Side-chain chemistry of a minibinder against a TnpB family protein

A protein surface that mixes exposed aromatic rings with charged and polar groups sets a binder two chemical tasks. It must cover the nonpolar area closely, and it must offer new partners to any polar groups that it takes away from water. The site considered here posed both. It lay on an RNA-guided endonuclease of the TnpB family, from Bacillota, and the binder was an 89-residue miniprotein.

Target sequence, possibly a single domain of the protein: MEQSFKYRIYPNKMQKEQLSNMFGCVRFVYNYYLNKRIEIYKTDKSSFGYTKCSADLTKLKKQTEYEWLNKVDSTALQSSLKNLDTALKYFFEQPKFGFPKFKSKKTHSYSYTTKYTNGNIELTNKQIKLPKLGFVKIKVSRSIQGRILSATVS

Starting binder sequence: MKYKIYLFFDIGYVMILLPPDITDEEIKEFKKSELFKKIMEVLEEAKEEKGVEVKPTVFRTPQGVFILLGKKLPEEYKERVKKIFKENQ

Here is the predicted structure of the unmutated complex.
């Protein structure tokens, strides 16, 4: 059985700067690949789904112009690609949901999701370890029983 | 027709993309075209033989006007639709 818990975190100055960077990078990846999927629609090429976007992102990070993407949590970037895939599926299945919109700083809700793998997320009474942030001060109002599957930071 | 039309397949759907500034009258004219009729004949055959969902629906978006034609189209029918699209442009 899966449960959701909401806690407040208290990042220091350097962690706040990194969080701002995280939010910008997930927005960039979402927009970059939304544009790329639209451009593919105008060619004879195969559809450009999550798996192809993920592989392309790995190549993109190696380019000098995009190496700054390596400074943030890669799982958060992958989650952004899955969010895009889901948004397109919703549109195609029920068009009243609308076509996915490009995200902007003004209209974008600042959040990202990361996923537990090999101890990358750790929670104590006082701190939470998050990828590329280290240990962030947290107020734990309820104890957690079981394993952490993911974390959404907003 | 004086506008670019694109045929594409994504997430199991067969779609046509029209320019964002296309008028409602131009869409109506496109739906009467031999291109559109021939594509729909293949999709109706696929519906009857393979249970493909066929429910053409038009959506306006800032990126263009999408026409959903169907979903879960088997590969052999995709190739027939692609051929019709290329031959009737």
């Amino acid at each position: 059985m899966e449960q959701s818990f909401k806690y407040r975190i208290y990042p220091n100055k350097m962690q706040k700067e990194q969080l701002s960077n995280m939010f910008g990078c997930v927005r960039f990846v979402y927009n970059y690949y939304l544009n790329k999927r639209i451009e593919i629609y105008k060619t004879d090429k195969s559809s450009f789904g999550y798996t192809k976007c993920s592989a392309d992102l790995t190549k993109l990070k190696k380019q000098t112009e995009y190496e700054w993407l390596n400074k943030v949590d890669s799982t958060a970037l992958q989650s952004s690609l899955k969010n895009l895939d889901t948004a397109l599926k919703y549109f195609f299945e029920q068009p009243k949901f609308g076509f996915p919109k490009f995200k902007s700083k003004k209209t974008h809700s600042y959040s990202y999701t990361t996923k537990y793998t090999n101890g990358n997320i750790e929670l104590t009474n006082k701190q939470i370890k998050l990828p590329k942030l280290g240990f962030v001060k947290i107020k734990v109002s309820r104890s957690i029983q079981g394993r952490i599957l993911s974390a959404t930071v907003s | 027709m004086k506008y670019k039309i694109y045929l594409f397949f994504d997430i199991g759907y067969v779609m046509i993309l029209l320019p964002p500034d296309i008028t409602d009258e131009e869409i109506k004219e496109f739906k009467k075209s031999e291109l559109f009729k021939k594509i729909m004949e293949v999709l109706e055959e696929a519906k009857e033989e393979k249970g493909v969902e066929v429910k053409p629906t038009v959506f306006r978006t800032p990126q263009g006007v999408f026409i959903l034609l169907g979903k879960k189209l088997p590969e052999e029918y995709k190739e027939r639709v692609k051929k019709i699209f290329k031959e009737n442009q």

The binder faced helices and loops of the target with four strands and their connecting loops. A script chose the mutations, and each trial was compared with the parent sequence, meaning the best design up to that point. Every structure, and every gain, loss or lack of change described here, was estimated by computation rather than measured.

Trial 1. L17Y was predicted to diminish binding. In the starting design, Leu17 on the binder's second strand had rested against target Lys42, whose side chain offers a stretch of nonpolar carbon. With tyrosine there, the complex could not be modelled reliably. A larger, stiffer ring may have fitted poorly beside the lysine, although no dependable structure was available to show this.

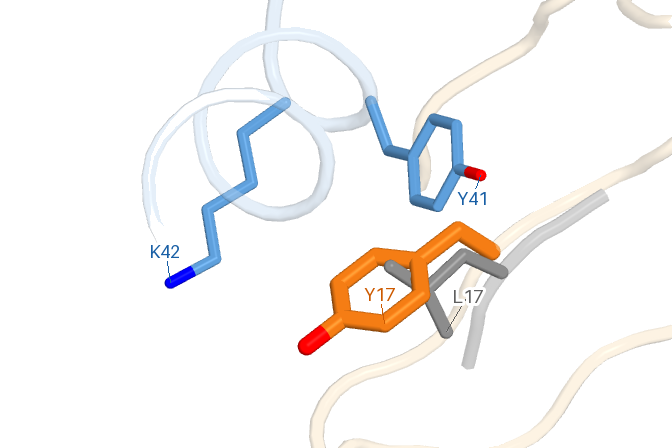
L17Y is shown near target Tyr41 and Lys42, with the old side chain in gray, the new one in orange and the target's residues in blue. The close-ups each come from a single predicted structure, whose polar contacts are dashed; the description keeps to bonds found in a majority of the models.

Trial 2. I16F left predicted binding essentially unchanged. Position 16 also lay on the second strand, but neither isoleucine nor phenylalanine made a lasting contact with the target. Neighbouring side chains on a strand point to opposite faces, so a residue can sit next to the interface in sequence and take no part in it. The mutation was not kept.

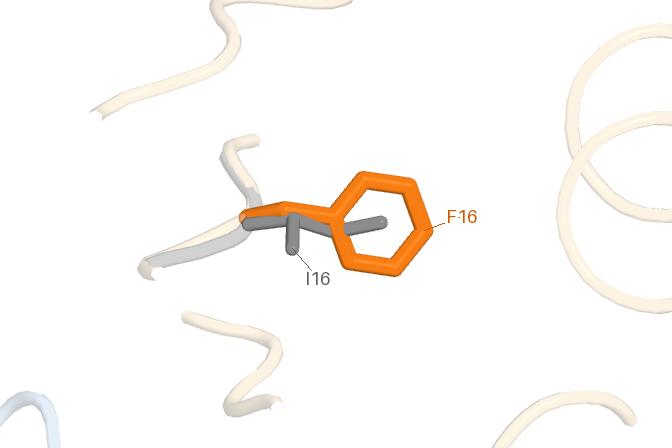
I16F is shown with no target residue near enough to be drawn.

Trial 3. With D10L, binding was predicted to diminish. Asp10, on the binder's first strand, had formed a salt bridge with target Arg37 and a hydrogen bond to Tyr41, while lying against Tyr41, Ser47 and Phe92. The variant had no trustworthy placement on the target. Leucine branches like aspartate but has neither charge nor hydrogen-bonding atoms, so the loss of the polar interactions was the likely cause.

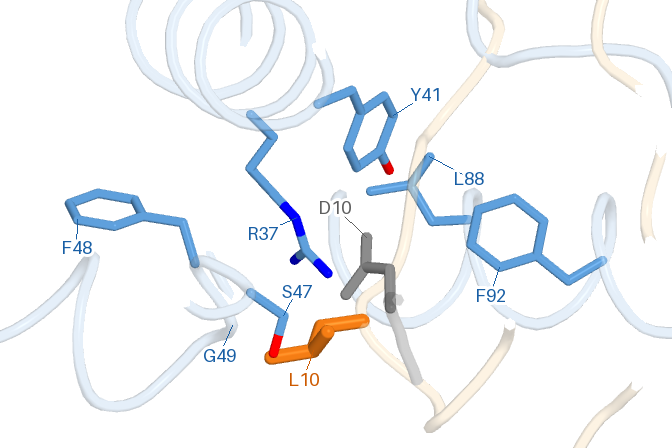
D10L is overlaid on the earlier design's pose, near target residues including Arg37, Tyr41, Ser47 and Phe92.

Trial 4. Q63S was predicted to diminish binding sharply. From a binder loop, Gln63 had reached target Ile38 and Phe99, and the serine variant gave only an uncertain complex. Although glutamine is polar, its methylene groups and flat amide can cover nonpolar surface. Serine was probably too short to do the same.

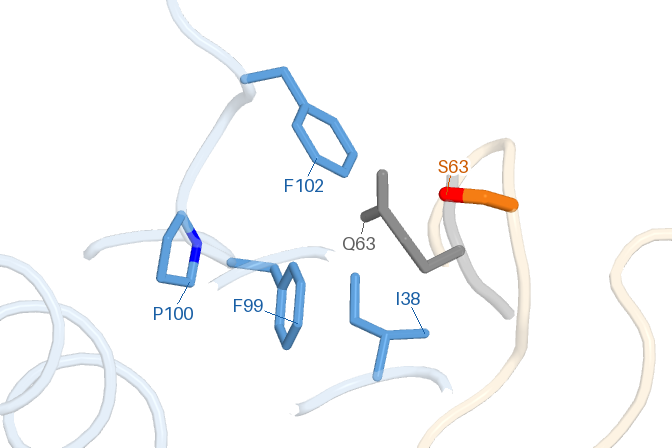
Q63S is overlaid on the earlier design's pose, with target Ile38, Phe99, Pro100 and Phe102.

Trial 5. For I11A, the prediction was diminished binding. Ile11, in the loop between the binder's first two strands, had nestled against Leu88, Lys89 and Phe92 on a target helix. Once it was cut back to a methyl group, the binder's position became uncertain. This suggested that the spot needed a side chain large enough to reach the helix.

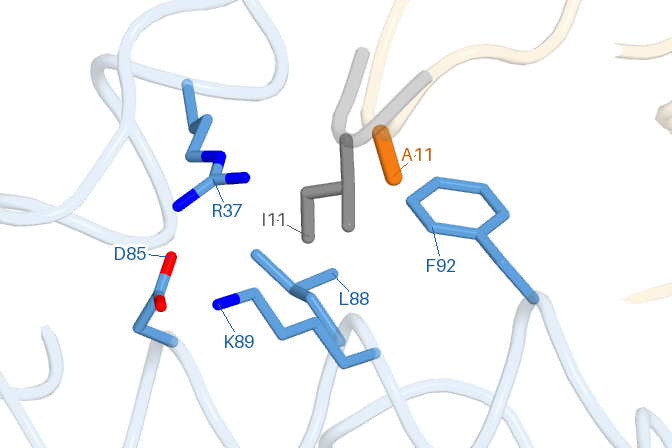
I11A is shown beside target Arg37, Asp85, Leu88, Lys89 and Phe92.

Trial 6. K86I was predicted to diminish binding. Lys86, on the binder's third helix, had no stable contact with the target, yet the isoleucine variant could not be placed with confidence. The contacts did not explain this. Removing a charge or putting a beta-branched residue into a helix might have affected the binder itself.

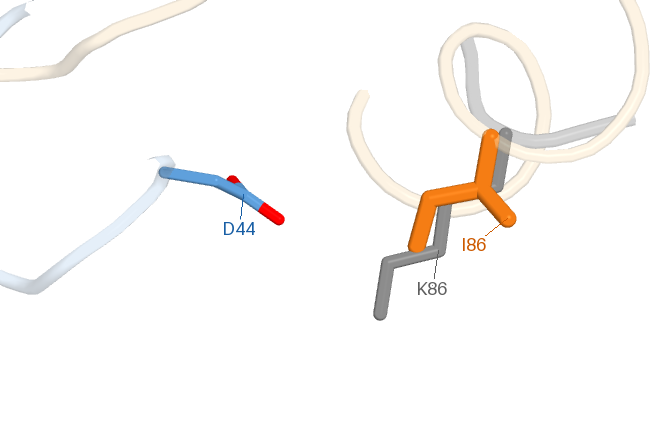
K86I is shown with target Asp44.

Trial 7. Y6E was predicted to diminish binding greatly. Tyr6, on the binder's first strand, had lain against target Lys42, and no reliable complex emerged with glutamate in its place. An acid near a lysine can look attractive on paper, but a salt bridge needs suitable geometry and must compete with water. The broad surface of the ring was apparently worth more.

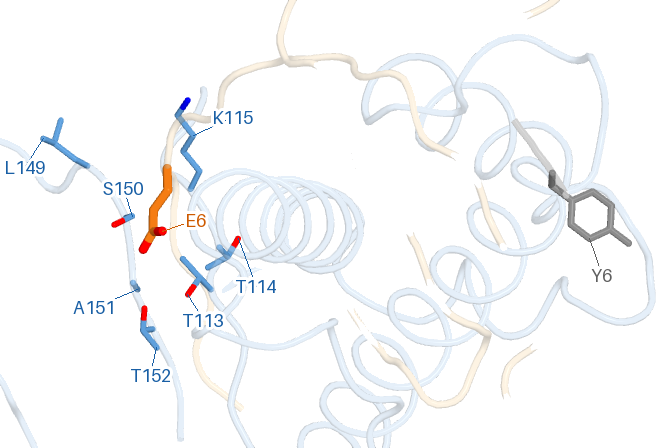
Y6E is overlaid on the earlier design's pose, with target Thr113 to Lys115 and Leu149 to Thr152 drawn.

Trial 8. M15L was expected to diminish binding. Met15, on the binder's second strand, had touched target Phe92, whereas the leucine variant lacked a well-defined binding arrangement. Both residues are hydrophobic, but leucine is shorter and branched, and it may have met the target's ring less well.

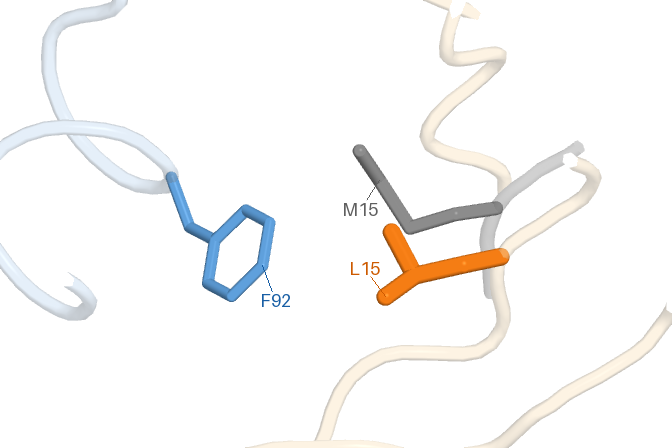
M15L is shown next to target Phe92.

Trial 9. M15I was also predicted to diminish binding. The methionine's contact with target Phe92 again gave way to an unreliable model. Isoleucine generally suits strands, so strand preference was an unlikely explanation. Taken with the leucine result, this suggested that reach and shape mattered here beyond hydrophobicity alone.

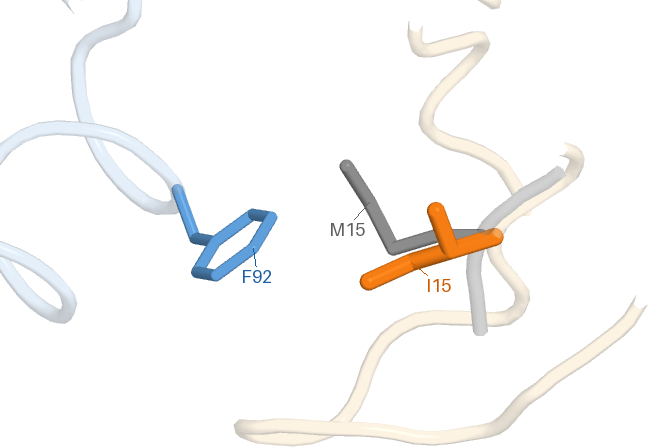
M15I is shown next to target Phe92.

Trial 10. I11H was predicted to boost binding. Isoleucine had offered only nonpolar contact to target Leu88, Lys89 and Phe92. Histidine stayed against Lys89 and Phe92 and added hydrogen bonds to Asp85, involving both its side chain and its backbone. The imidazole ring seemed to supply the bulk that alanine had lacked, along with polar atoms that isoleucine could not provide. This variant became the parent sequence.

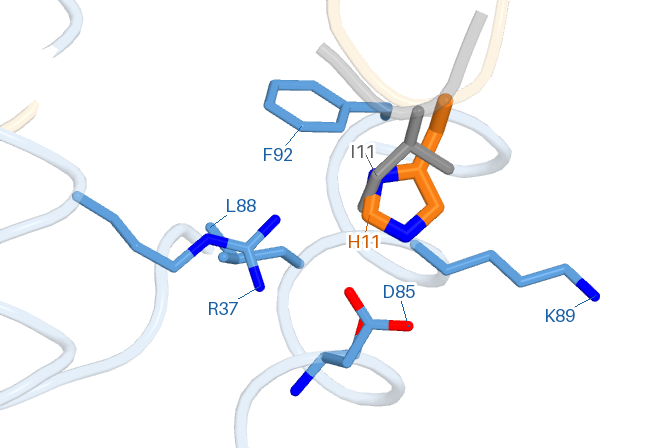
I11H is shown beside target Arg37, Asp85, Leu88, Lys89 and Phe92.

Trial 11. D10T was predicted to diminish binding severely. In the parent sequence, Asp10 still formed its salt bridge with target Arg37 and its hydrogen bond to Tyr41, and it still touched Phe92. The threonine variant yielded no credible complex. Since neither a hydroxyl group nor the earlier leucine could stand in, the position probably depended on the charge and geometry of the carboxylate.

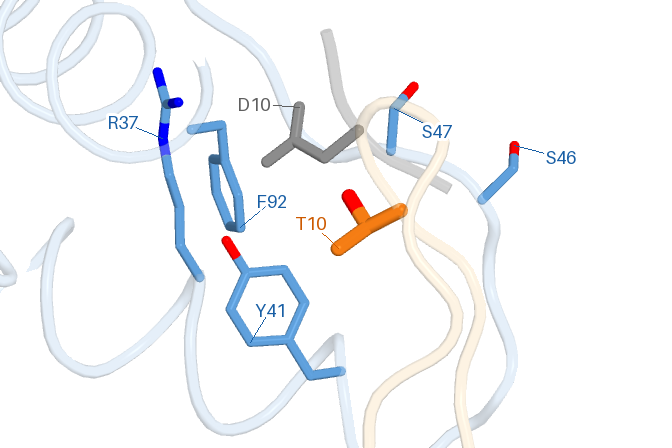
D10T is shown among target Arg37, Tyr41, Ser46, Ser47 and Phe92.

Trial 12. L68F was predicted to diminish binding. Leu68, on the binder's fourth strand, touched target Phe92 in the parent sequence, and phenylalanine extended this to Phe91 and Pro95. Binder Tyr13 gained a hydrogen bond to the backbone of Phe92 but lost contact with Glu93, and binder Phe59 lost contact with Phe91. The larger ring may have disturbed its neighbours, costing more than its own new contacts were worth.

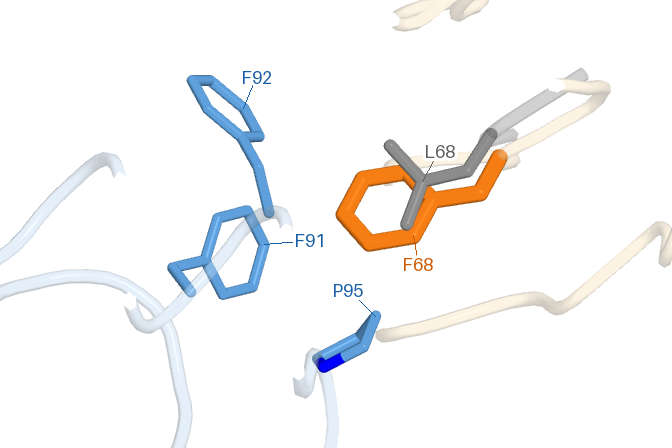
L68F is shown against target Phe91, Phe92 and Pro95.

Trial 13. K82E diminished predicted binding. At this position on the binder's third helix, neither lysine nor glutamate engaged the target consistently, so the contacts offered no explanation. Reversing a charge can alter longer-range electrostatics or interactions within the binder, but these remained only possibilities.

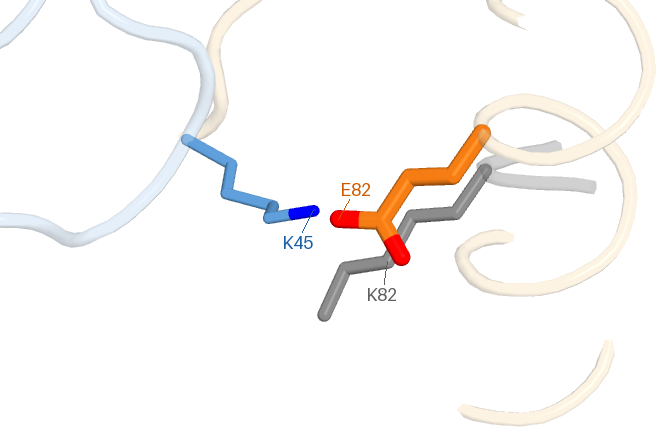
K82E is shown with target Lys45.

Trial 14. F59R was predicted to boost binding substantially. Phe59, on the binder's third strand, had leaned on target Phe91 and Pro95. Arginine preserved those contacts and added hydrogen bonds to the backbone of Phe91, Pro95 and Phe97, where a target helix gave way to a loop. Such places often expose carbonyl oxygens, which suit a guanidinium group. Satisfying them without giving up the nonpolar contact probably explained the gain. F59R joined I11H in the parent sequence.

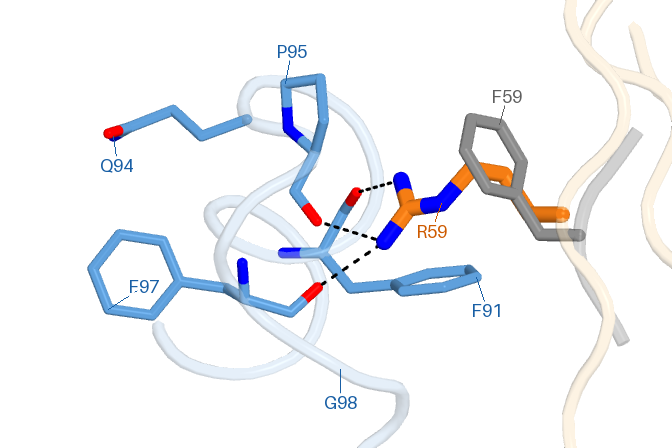
F59R is shown with target Phe91, Gln94, Pro95, Phe97 and Gly98.

Trial 15. For M15F, the prediction was a boost in binding. Methionine had touched only target Phe92, while phenylalanine met both Phe92 and Tyr41. Elsewhere, binder Phe8 gained contacts with target Ile40, Lys45 and Ser46, and binder His11 lost some packing against Asp85 but kept its hydrogen bonds. A flat ring apparently spanned the target's aromatic residues in a way that branched leucine and isoleucine had not, though the changes at Phe8 may have contributed. The mutation was carried forward.

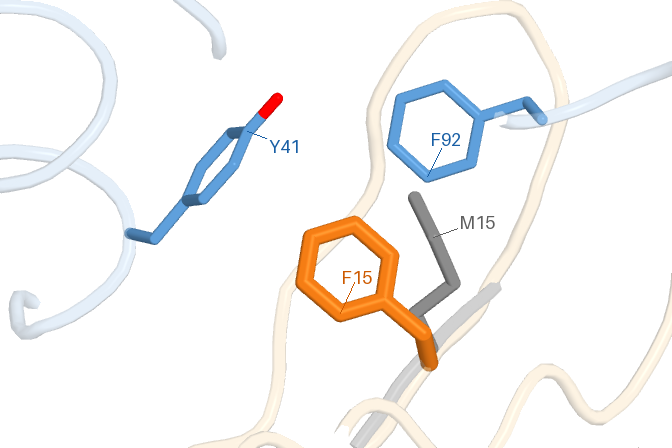
M15F is shown near target Tyr41 and Phe92.

Trial 16. K86R made no appreciable difference to predicted binding. Like lysine, arginine on the binder's third helix formed no persistent contact with the target. Set beside K86I, the result was consistent with a preference for a long, positively charged residue, for reasons the interface did not reveal. The parent sequence retained lysine.

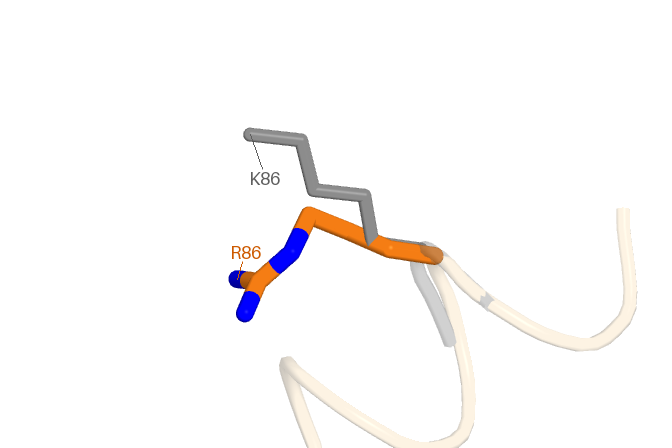
K86R is shown with no target residue within drawing distance.

Trial 17. L68T was predicted to diminish binding markedly. Where leucine had sat against target Phe92, threonine only grazed it. Binder Arg59 also lost its hydrogen bond to the backbone of Pro95, and a new contact between binder Asp10 and target Ser47 evidently did not compensate. The smaller, more polar residue probably left Phe92 poorly covered and loosened the neighbouring interactions.

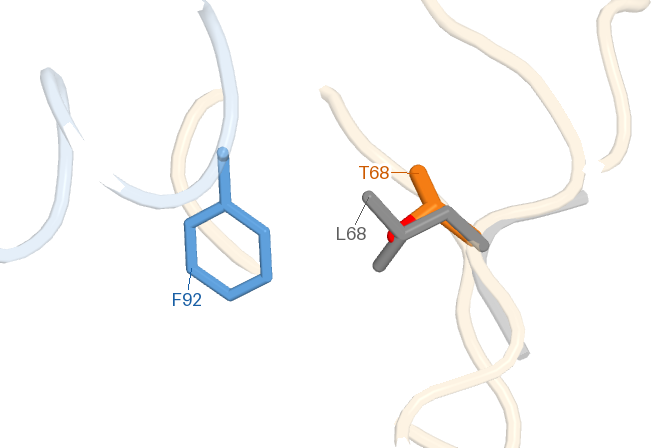
L68T is shown near target Phe92.

Trial 18. L68P, too, was predicted to diminish binding by a wide margin. Leucine's contact with target Phe92 disappeared, and proline found no other steady partner. Proline also lacks the backbone NH used in strand pairing, so it may have distorted the fourth strand. With phenylalanine, threonine and proline all faring worse, a medium-sized aliphatic side chain appeared to fit best.

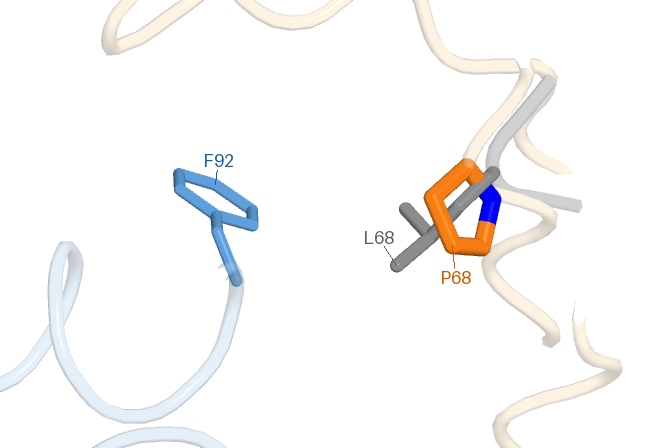
L68P is shown near target Phe92.

The best design overall carried I11H+M15F+F59R. It was predicted to bind much better than the starting design, and its interface was modelled with confidence.

Final binder sequence: MKYKIYLFFDHGYVFILLPPDITDEEIKEFKKSELFKKIMEVLEEAKEEKGVEVKPTVRRTPQGVFILLGKKLPEEYKERVKKIFKENQ

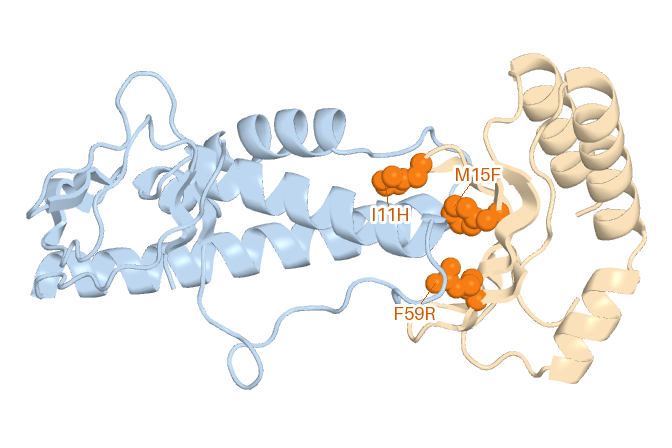
The whole final complex is shown with the target in pale blue, the binder in pale orange and the side chains that differ from the start as orange spheres.

The predictions favored close, well-shaped coverage of the target's aromatic residues. On the binder, this meant a ring at position 15 between target Tyr41 and Phe92, leucine at 68 against Phe92, Tyr6 against Lys42, and the reach of Gln63 toward Ile38 and Phe99. Binder Phe8, Tyr13, Thr61 and Phe66 completed this surface, although their individual importance was not tested.

Around those contacts, the predictions favored specific polar partners: binder Asp10 for target Arg37 and Tyr41, His11 for Asp85, and Arg59 for the backbone of Phe91, Pro95 and Phe97. Both histidine and arginine added hydrogen bonds while keeping nonpolar contact.

The predictions argued against removing the carboxylate at binder position 10, shortening the side chains at 11 or 63, placing glutamate at 6 or tyrosine at 17, using branched aliphatic residues at 15, and enlarging or shrinking Leu68. Even away from direct contact, they favored keeping positive charge at 82 and 86.